Side-chain replacements in a minibinder against a Burkholderia SMI1/KNR4 family protein

The target, a Burkholderia SMI1/KNR4 family protein or possibly one domain of it: MEVGKFANCASGISVVDFENVEKDLGYTLPVAFRVQYLASNGGNPVNALFKNEDCGEPLEVVGFYPIKYNTSAYETKDSLLLEHYRVMFGRGVIPANLLPFAHDPGGNFFCIDMSDGEVVFYATDALDPDLSAEENHAAVQIVLASSFESFMNQLSGDANFDSSEWPED

The starting binder, a 79-residue minibinder: MFREFSREEFREIIEELREEFREFRYEFYRQYGGFPDEEDVVRFLVRVLIREFGMDRDDAEYLVEERVRPAFEWYFAAQ

Folding the sequences together gives this model.
Amino acid sequence: MEVGKFANCASGISVVDFENVEKDLGYTLPVAFRVQYLASNGGNPVNALFKNEDCGEPLEVVGFYPIKYNTSAYETKDSLLLEHYRVMFGRGVIPANLLPFAHDPGGNFFCIDMSDGEVVFYATDALDPDLSAEENHAAVQIVLASSFESFMNQLSGDANFDSSEWPED
Amino acid sequence: MFREFSREEFREIIEELREEFREFRYEFYRQYGGFPDEEDVVRFLVRVLIREFGMDRDDAEYLVEERVRPAFEWYFAAQ
């Protein structure tokens, strides 16, 4: 899939806007990620279900954080990609190398590991106050895909997901 | 009774509350397009303690504020 289709996107961004985020993070982000955000600045992917061989159940991807022009129709947590990263890292929720770019309906994160380009699921609902930050950071990550492009290629639409009867069981 | 939970009993209560909370967050998001605030979460947890564990309201409110809320600190931080 070359570029995913999104709804409820924020206003479009420029290449300079994207490069400023990379400068502030101190990382170069994957080309597929740049291409996607230049086409759709955040929003809700139309093909929203992630599934691979290792997932027991499909994971629902509900919102990509916009890079700029944060506007929300609801009083949800309105965070720009970089601001959200800074808050989560500052609170010790995530390690420095994970960039949350989207979330599920439960508030768990989909992250790019900026050190190697992998996409991981970060189960914030499994964080344990009895563990150290390092123990938590390691315990709640699940690698989903080797790259952002691979992650996006594994998204599927709701309309045909349940068709039938298959069994998906 | 609830004040005298063994460590193991309390751990089981927390695990049940976490499971219920995951469903609550999903349902809340689907209905409202956002996440519950701290007051919504506290009210929900009190209701679960009353409904599923048979506590009266005062005991449930006390347990939530004194014992349960710290176990949910990460959920609040990740919002």
């Amino acid at each position: 899939m070359e570029v995913g289709k999104f709804a409820n996107c924020a206003s479009g961004i420029s290449v300079v806007d994207f490069e400023n985020v990379e400068k502030d993070l101190g990382y170069t982000l994957p080309v597929a990620f740049r291409v996607q955000y230049l086409a759709s600045n955040g929003g809700n992917p139309v093909n929203a279900l992630f599934k691979n061989e290792d997932c027991g159940e499909p994971l629902e991807v509900v919102g990509f954080y916009p890079i700029k022009y944060n506007t929300s129709a609801y009083e949800t947590k309105d965070s720009l990609l970089l601001e959200h990263y800074r808050v989560m890292f500052g609170r010790g929720v995530i390690p420095a190398n994970l960039l949350p770019f989207a979330h599920d309906p439960g508030g768990n994160f989909f992250c790019i590991d900026m050190s190697d380009g992998e996409v991981v699921f970060y189960a914030t609902d499994a964080l344990d106050p009895d563990l150290s930050a390092e123990e938590n950071h390691a315990a709640v990550q699940i690698v989903l895909a080797s790259s952002f492009e691979s992650f996006m290629n594994q998204l599927s639409g709701d309309a045909n997901f349940d068709s039938s009867e298959w069994p998906e069981d | 009774m609830f004040r005298e939970f063994s460590r193991e009993e309390f751990r089981e209560i927390i695990e049940e509350l976490r499971e219920e909370f995951r469903e609550f967050r999903y349902e809340f998001y689907r209905q409202y397009g956002g996440f519950p605030d701290e007051e919504d979460v506290v009210r929900f947890l009190v209701r679960v303690l009353i409904r599923e564990f048979g506590m009266d309201r005062d005991d449930a409110e006390y347990l939530v504020e004194e014992r349960v809320r710290p176990a949910f600190e990460w959920y609040f931080a990740a919002q």

All structures and effects on binding described here came from computation rather than experiment.

The site had two main parts. Along the binder's first helix, R25, Y26 and Y29, joined by F35 in the following loop, covered the target's H103 to G107 stretch and nearby V62. Binder R22 and R30 formed salt bridges with target D125 and E60, respectively. On the third helix, W74 lay across target G92, V93 and L127 to P129, A78 rested against target T124, and the A77 backbone hydrogen-bonded to target R91. Each mutant was made from the running best, initially the starting binder, and compared with it.

1. Introducing Y32T into the first helix kept the predicted affinity about the same. Neither the aromatic ring nor the small, polar threonine held a lasting contact with the target, which probably explained the tolerance. The starting binder remained the running best.

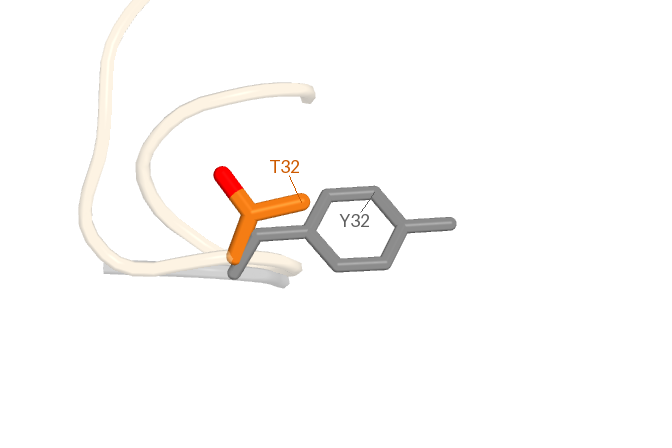
Y32T, with no target residue near enough to draw; close-ups show the old side chain in gray, the new one in orange and target residues in blue. Throughout, dashed lines are the polar contacts of just the one model drawn; the text counts only contacts that most of the models share.

2. What R22N did, basically, was leave modelled binding as it was. The first-helix arginine had lain against target D125 and paired with its negative charge, whereas the shorter, neutral asparagine only grazed it. That salt bridge appeared dispensable, and the replacement was not kept.

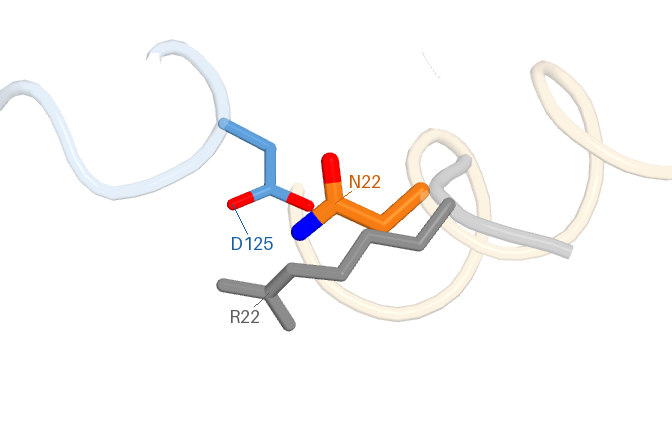
R22N beside target D125.

3. From what the model said, G34R with F35H likely enhanced binding. Loop position 34 had no regular target contact before or after. F35 had leaned on target H103, G106 and G107, while H35 hydrogen-bonded to H103 and the P105 backbone and touched P105 and G107. A ring able to hydrogen-bond plausibly suited this partly polar patch, though neither replacement was tested alone. Binder W74 also gained a hydrogen bond to the target's D128 backbone. This mutant became the running best.

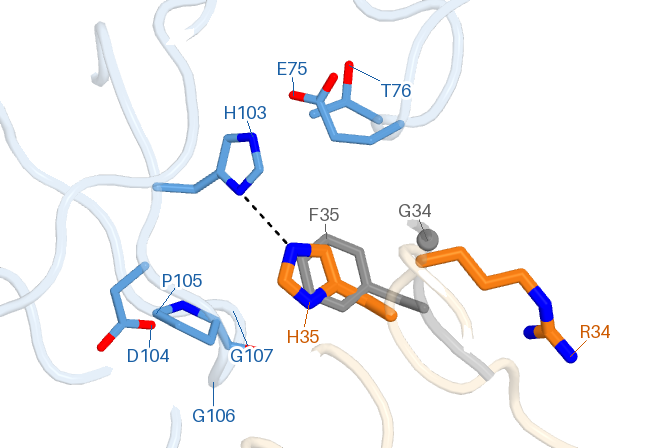
F35H and G34R near target E75, T76 and H103 to G107.

4. Introducing W74P and A77L into the third helix left the predicted affinity roughly unchanged. Proline retained only target L127 and P129 from the tryptophan's broad footprint, and L77 preserved the backbone hydrogen bond to target R91. The large ring seemed unnecessary, at least in this pairing. Neither replacement was carried forward.

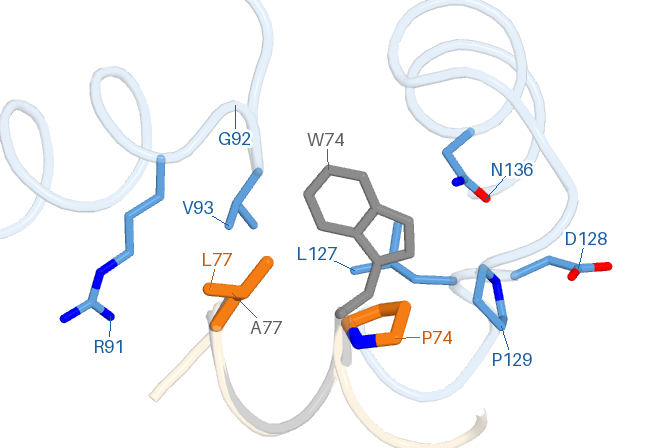
W74P and A77L with target R91 to V93, L127 to P129 and N136.

5. Q79L, at the binder's C-terminus, boosted computed binding. Glutamine had only brushed target M88 and R91, whereas L79 hydrogen-bonded to R91 through its backbone. Binder Y75 also settled against target L127 and bonded to its backbone, although several contacts lapsed, including the salt bridge from binder R30 to target E60. Leucine may have helped by changing how the chain end was seated. This mutant became the running best.

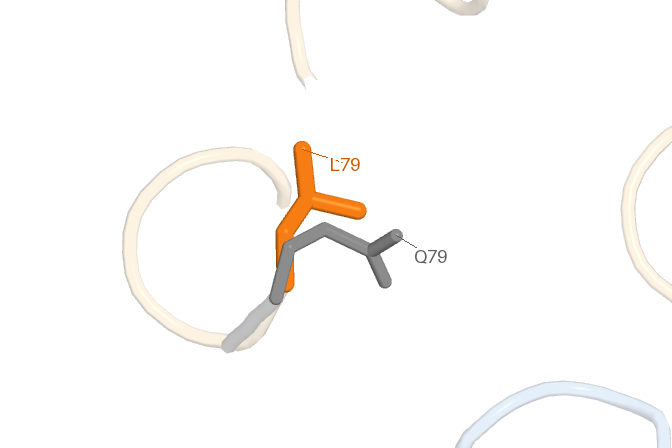
Q79L, with no target residue close enough to be shown.

6. According to the model, W74R, A77M and A78L together likely diminished binding greatly. The binder shifted on the target. R74 only skimmed the surface around target G92 and L127, M77 touched target R91 without the backbone hydrogen bond, and L78 lost the alanine's fit against target V93 and T124. Binder Y26 and Y75 lost hydrogen bonds too. A charge on a largely nonpolar patch, or extra bulk at 78, could have been responsible, but the effects were not separated. The mutant was dropped.

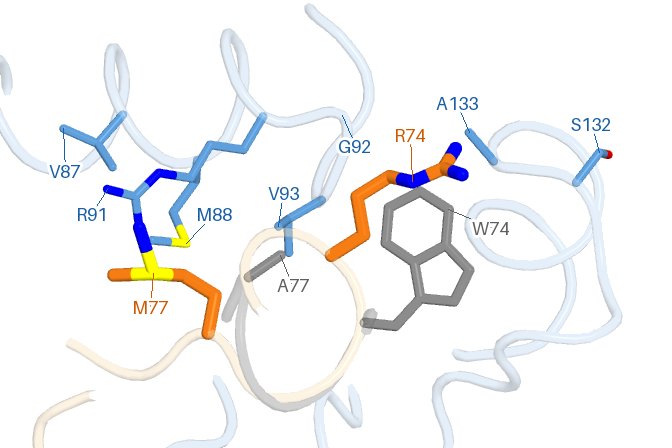
W74R and A77M with target V87, M88, R91 to V93, S132 and A133.

7. Introducing L79V lowered the predicted affinity. Valine gave up the backbone hydrogen bond to target R91, and binder Y75 no longer nestled against target L127. Hydrophobicity alone was evidently insufficient at the terminus. Leucine's length and branching may have positioned the backbone better than either valine or glutamine, and L79 stayed.

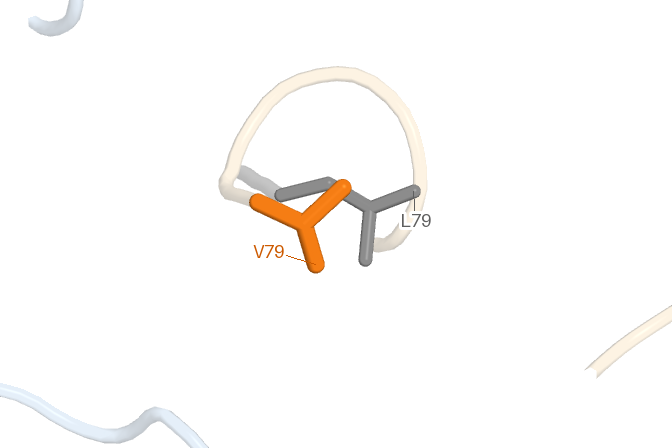
L79V, with no target residue in drawing range.

8. What H35F and F76Y did was sharply reduce modelled binding. The restored phenylalanine lay against target H103, G106 and G107 but could not supply histidine's hydrogen bond to H103. Position 76, in the third helix, hardly reached target R91 with either ring, and binder Y75 lost its hold on target L127. Together with mutant 3, this pointed toward histidine at 35, although F76Y could have contributed. The running best was unchanged.

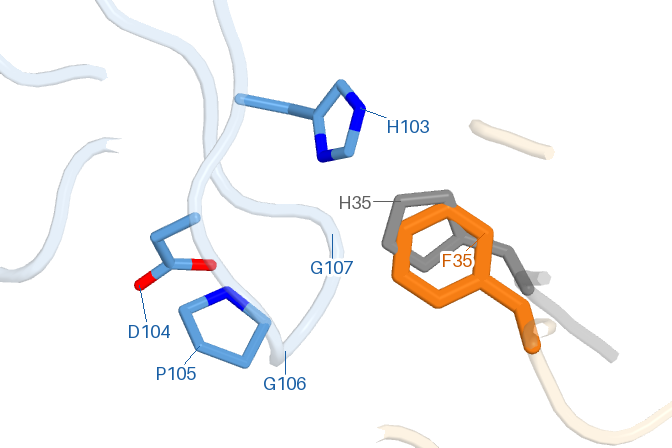
H35F beside target H103 to G107.

9. From what the model said, R18L likely had little effect on binding. This first-helix arginine had only just reached target L127, and leucine found no lasting partner, so there was probably little to lose. Binder R30 regained its salt bridge with target E60 without evident benefit. R18 was retained.

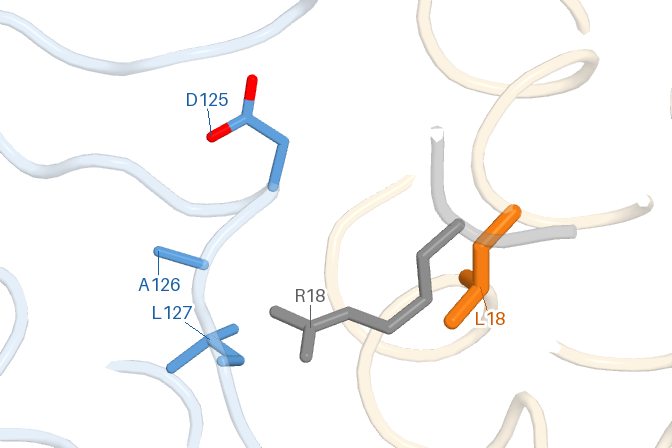
R18L near target D125, A126 and L127.

10. Introducing Y29I, Y75M and A77W lowered the predicted affinity drastically, and the binder could no longer be placed reliably. Y29 had covered target V62 and P105, Y75 had engaged target D125 and L127, and A77 had sat against target R91. Removing aromatic rings from both helices while adding a bulky tryptophan may have spoiled the fit, but no single replacement could be blamed. None was kept.

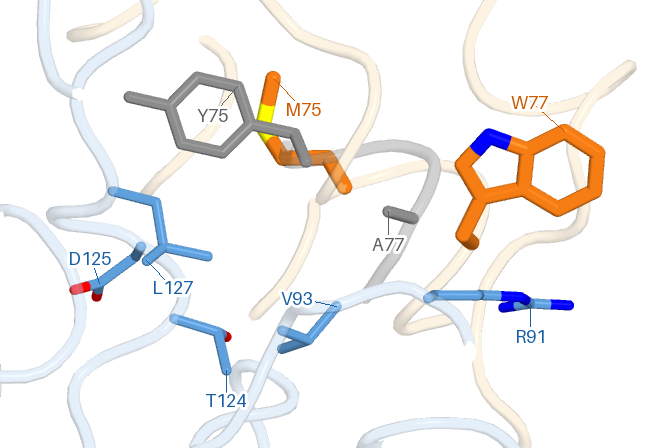
A77W and Y75M laid onto the earlier design's pose, with target R91, V93, T124, D125 and L127.

11. R22K, R25Y and Y26L, all in the first helix, severely reduced computed binding and left the binder's position uncertain. R22 had touched target D125, R25 had hydrogen-bonded to target T124 and the G106 backbone, and Y26 had bonded to target D104 and N108 while covering P105 and G106. Since position 22 had tolerated asparagine, the other two replacements were the likelier causes. The mutant was discarded.

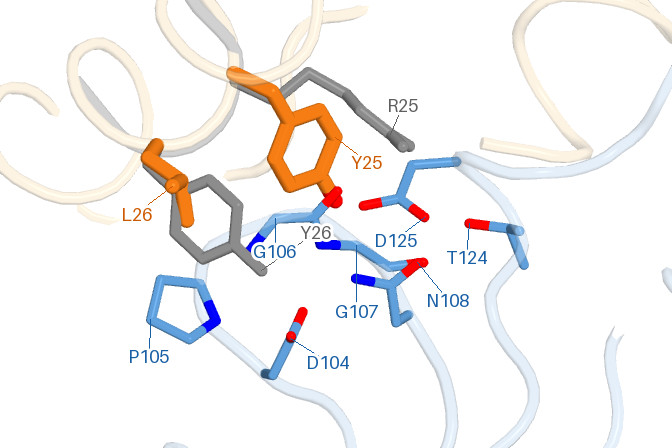
Y26L and R25Y overlaid on the earlier design's pose, with target D104 to N108, T124 and D125.

12. The model indicated that E27W, R47E and W74P together likely enhanced binding. Positions 27 and 47, in the first and second helices, had no sustained target contact before or after. P74 rested on target L127 and P129, where the tryptophan had touched G92, L127 and A133. Binder Y29 regained target H103, and binder R30 reached target E60 and P105. Proline's compact, nonpolar ring suited its neighbors, but it had brought no gain in mutant 4, and the contacts did not establish which replacement helped. This mutant became the running best.

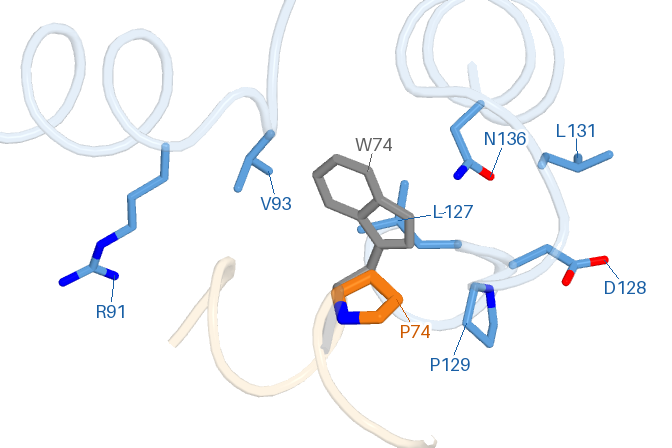
W74P with target R91, V93, L127 to P129, L131 and N136.

13. Introducing Y26F kept the predicted affinity about level. Removing the hydroxyl eliminated the hydrogen bonds to target D104 and N108, while the ring still covered target P105 and G106. Those bonds apparently added little, perhaps because water could satisfy the same groups. Y26 stayed.

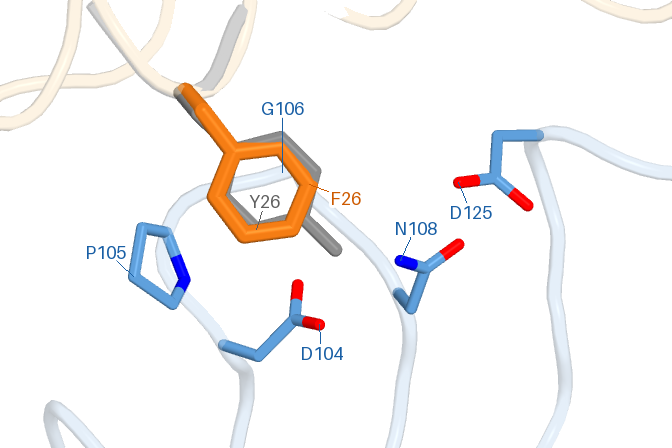
Y26F with target D104, P105, G106, N108 and D125.

14. What R43N did, basically, was leave expected binding where it stood. Neither residue at this second-helix position engaged the target, so the charge probably mattered little. Binder Y29 lost its contact with target H103 at no clear cost. The replacement was not adopted.

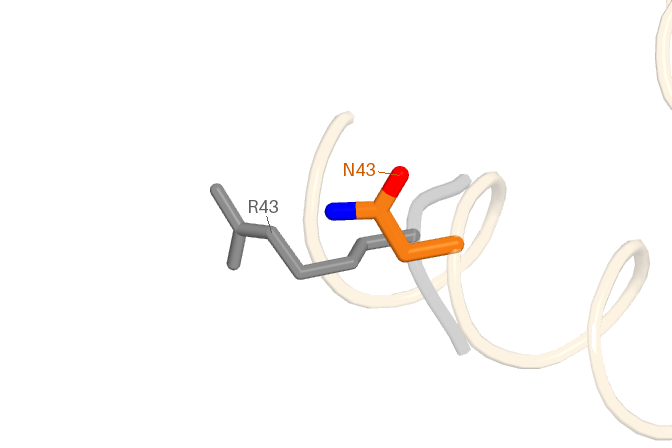
R43N, with no target residue near enough to appear.

15. From what the model said, R18T likely made no real difference to binding. In this background, neither arginine nor threonine kept contact with the target. As with R18L, the position seemed peripheral, and the running best stood.

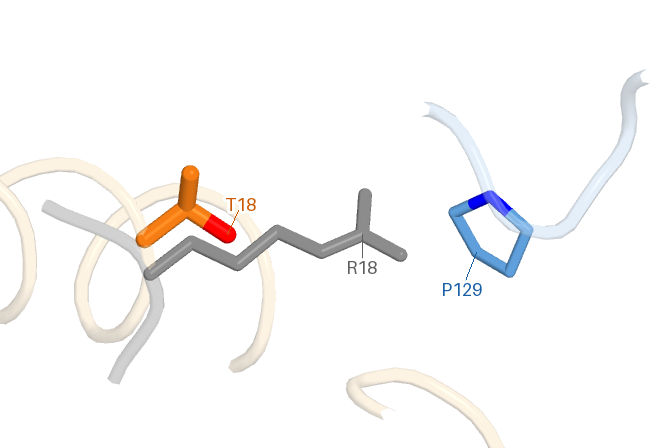
R18T near target P129.

16. Introducing E23L, Y26K and A77D left the predicted affinity much the same. First-helix position 23 stayed clear of the target. K26 retained only target P105 from the tyrosine's contacts, perhaps through its long carbon chain, and D77 preserved both the contact and the backbone hydrogen bond with target R91. Even a ring at 26 was therefore dispensable in this combination. None of the three was kept.

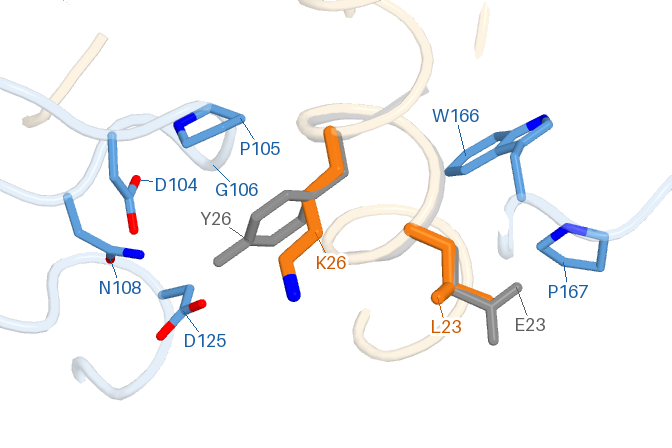
Y26K and E23L with target D104 to G106, N108, D125, W166 and P167.

17. Y26V with R30V greatly reduced modelled binding, leaving no dependable placement for the binder. Both original residues had touched target P105, with Y26 also bonding to target D104 and N108 and R30 pairing with target E60. Those polar contacts had each been lost before without a penalty, so the likelier problem was two short side chains failing to cover P105, or valine's poor fit in a helix. The mutant was dropped.

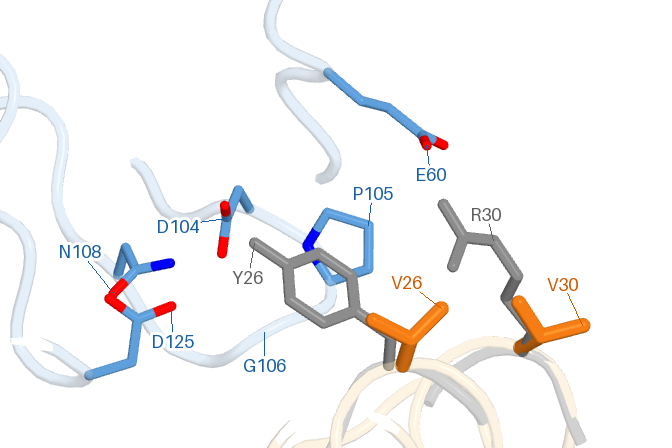
Y26V and R30V laid onto the earlier design's pose, with target E60, D104 to G106, N108 and D125.

18. According to the model, Y75F likely left binding about the same. Phenylalanine lost the hydrogen bond to the target's L127 backbone but lay against L127 and D125, while binder R18 picked up a bond to that backbone. The hydroxyl seemed optional, possibly because R18 compensated. Y75 was retained.

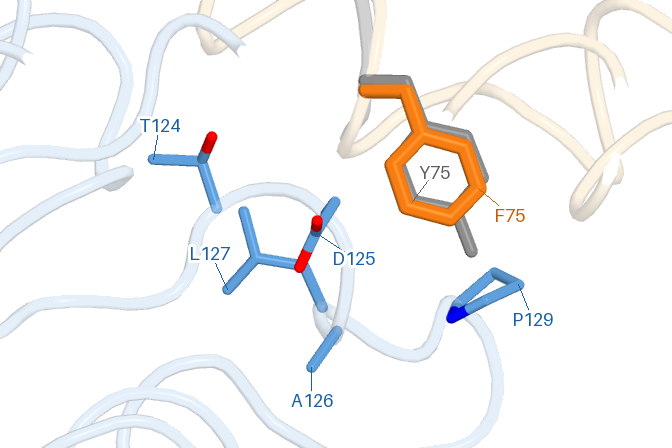
Y75F with target T124 to L127 and P129.

The best design overall was mutant 12, which carried E27W, G34R, F35H, R47E, W74P and Q79L. It was predicted to bind far better than the starting binder, with a confidently modelled interface.

Its sequence: MFREFSREEFREIIEELREEFREFRYWFYRQYGRHPDEEDVVRFLVEVLIREFGMDRDDAEYLVEERVRPAFEPYFAAL

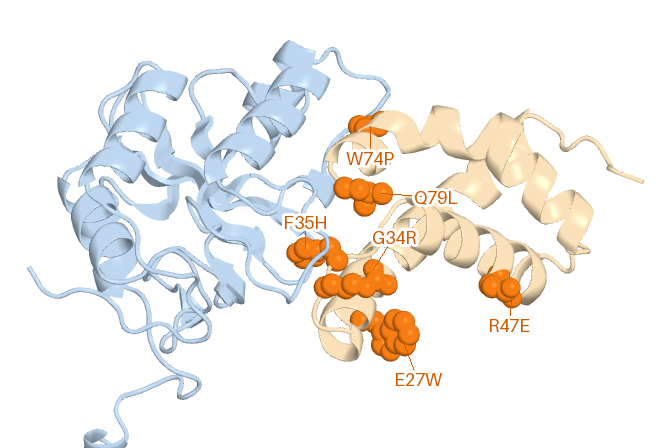
The final complex, with the target in pale blue, the binder in pale orange and side chains that differ from the start as orange spheres.

The predictions favored a binder that held both parts of the site. Over the target's H103 to G107 stretch, they favored histidine at binder position 35, hydrogen-bonding to H103, and a long or aromatic side chain at 26 (tyrosine, phenylalanine or lysine) reaching P105. Binder R25, Y29 and R30 completed that surface and looked worth preserving, though none was replaced alone. The salt bridges to target D125 and E60 seemed to matter little by themselves.

In the second part, the predictions favored proline or tryptophan at binder position 74 and an aromatic ring at 75 against target L127, a small alanine at 78 against target V93 and T124, and backbone hydrogen bonds from 77 and L79 to target R91. Position 77 accepted alanine, leucine or aspartate, and positions 18, 22, 32 and 43 tolerated the replacements tried. The clearest single replacement to avoid was valine at 79. The large predicted losses all came from combinations, which argued for caution with a return to phenylalanine at 35, branched aliphatic residues across 26, 29 and 30, tyrosine at 25, and arginine at 74 alongside extra bulk at 77 and 78.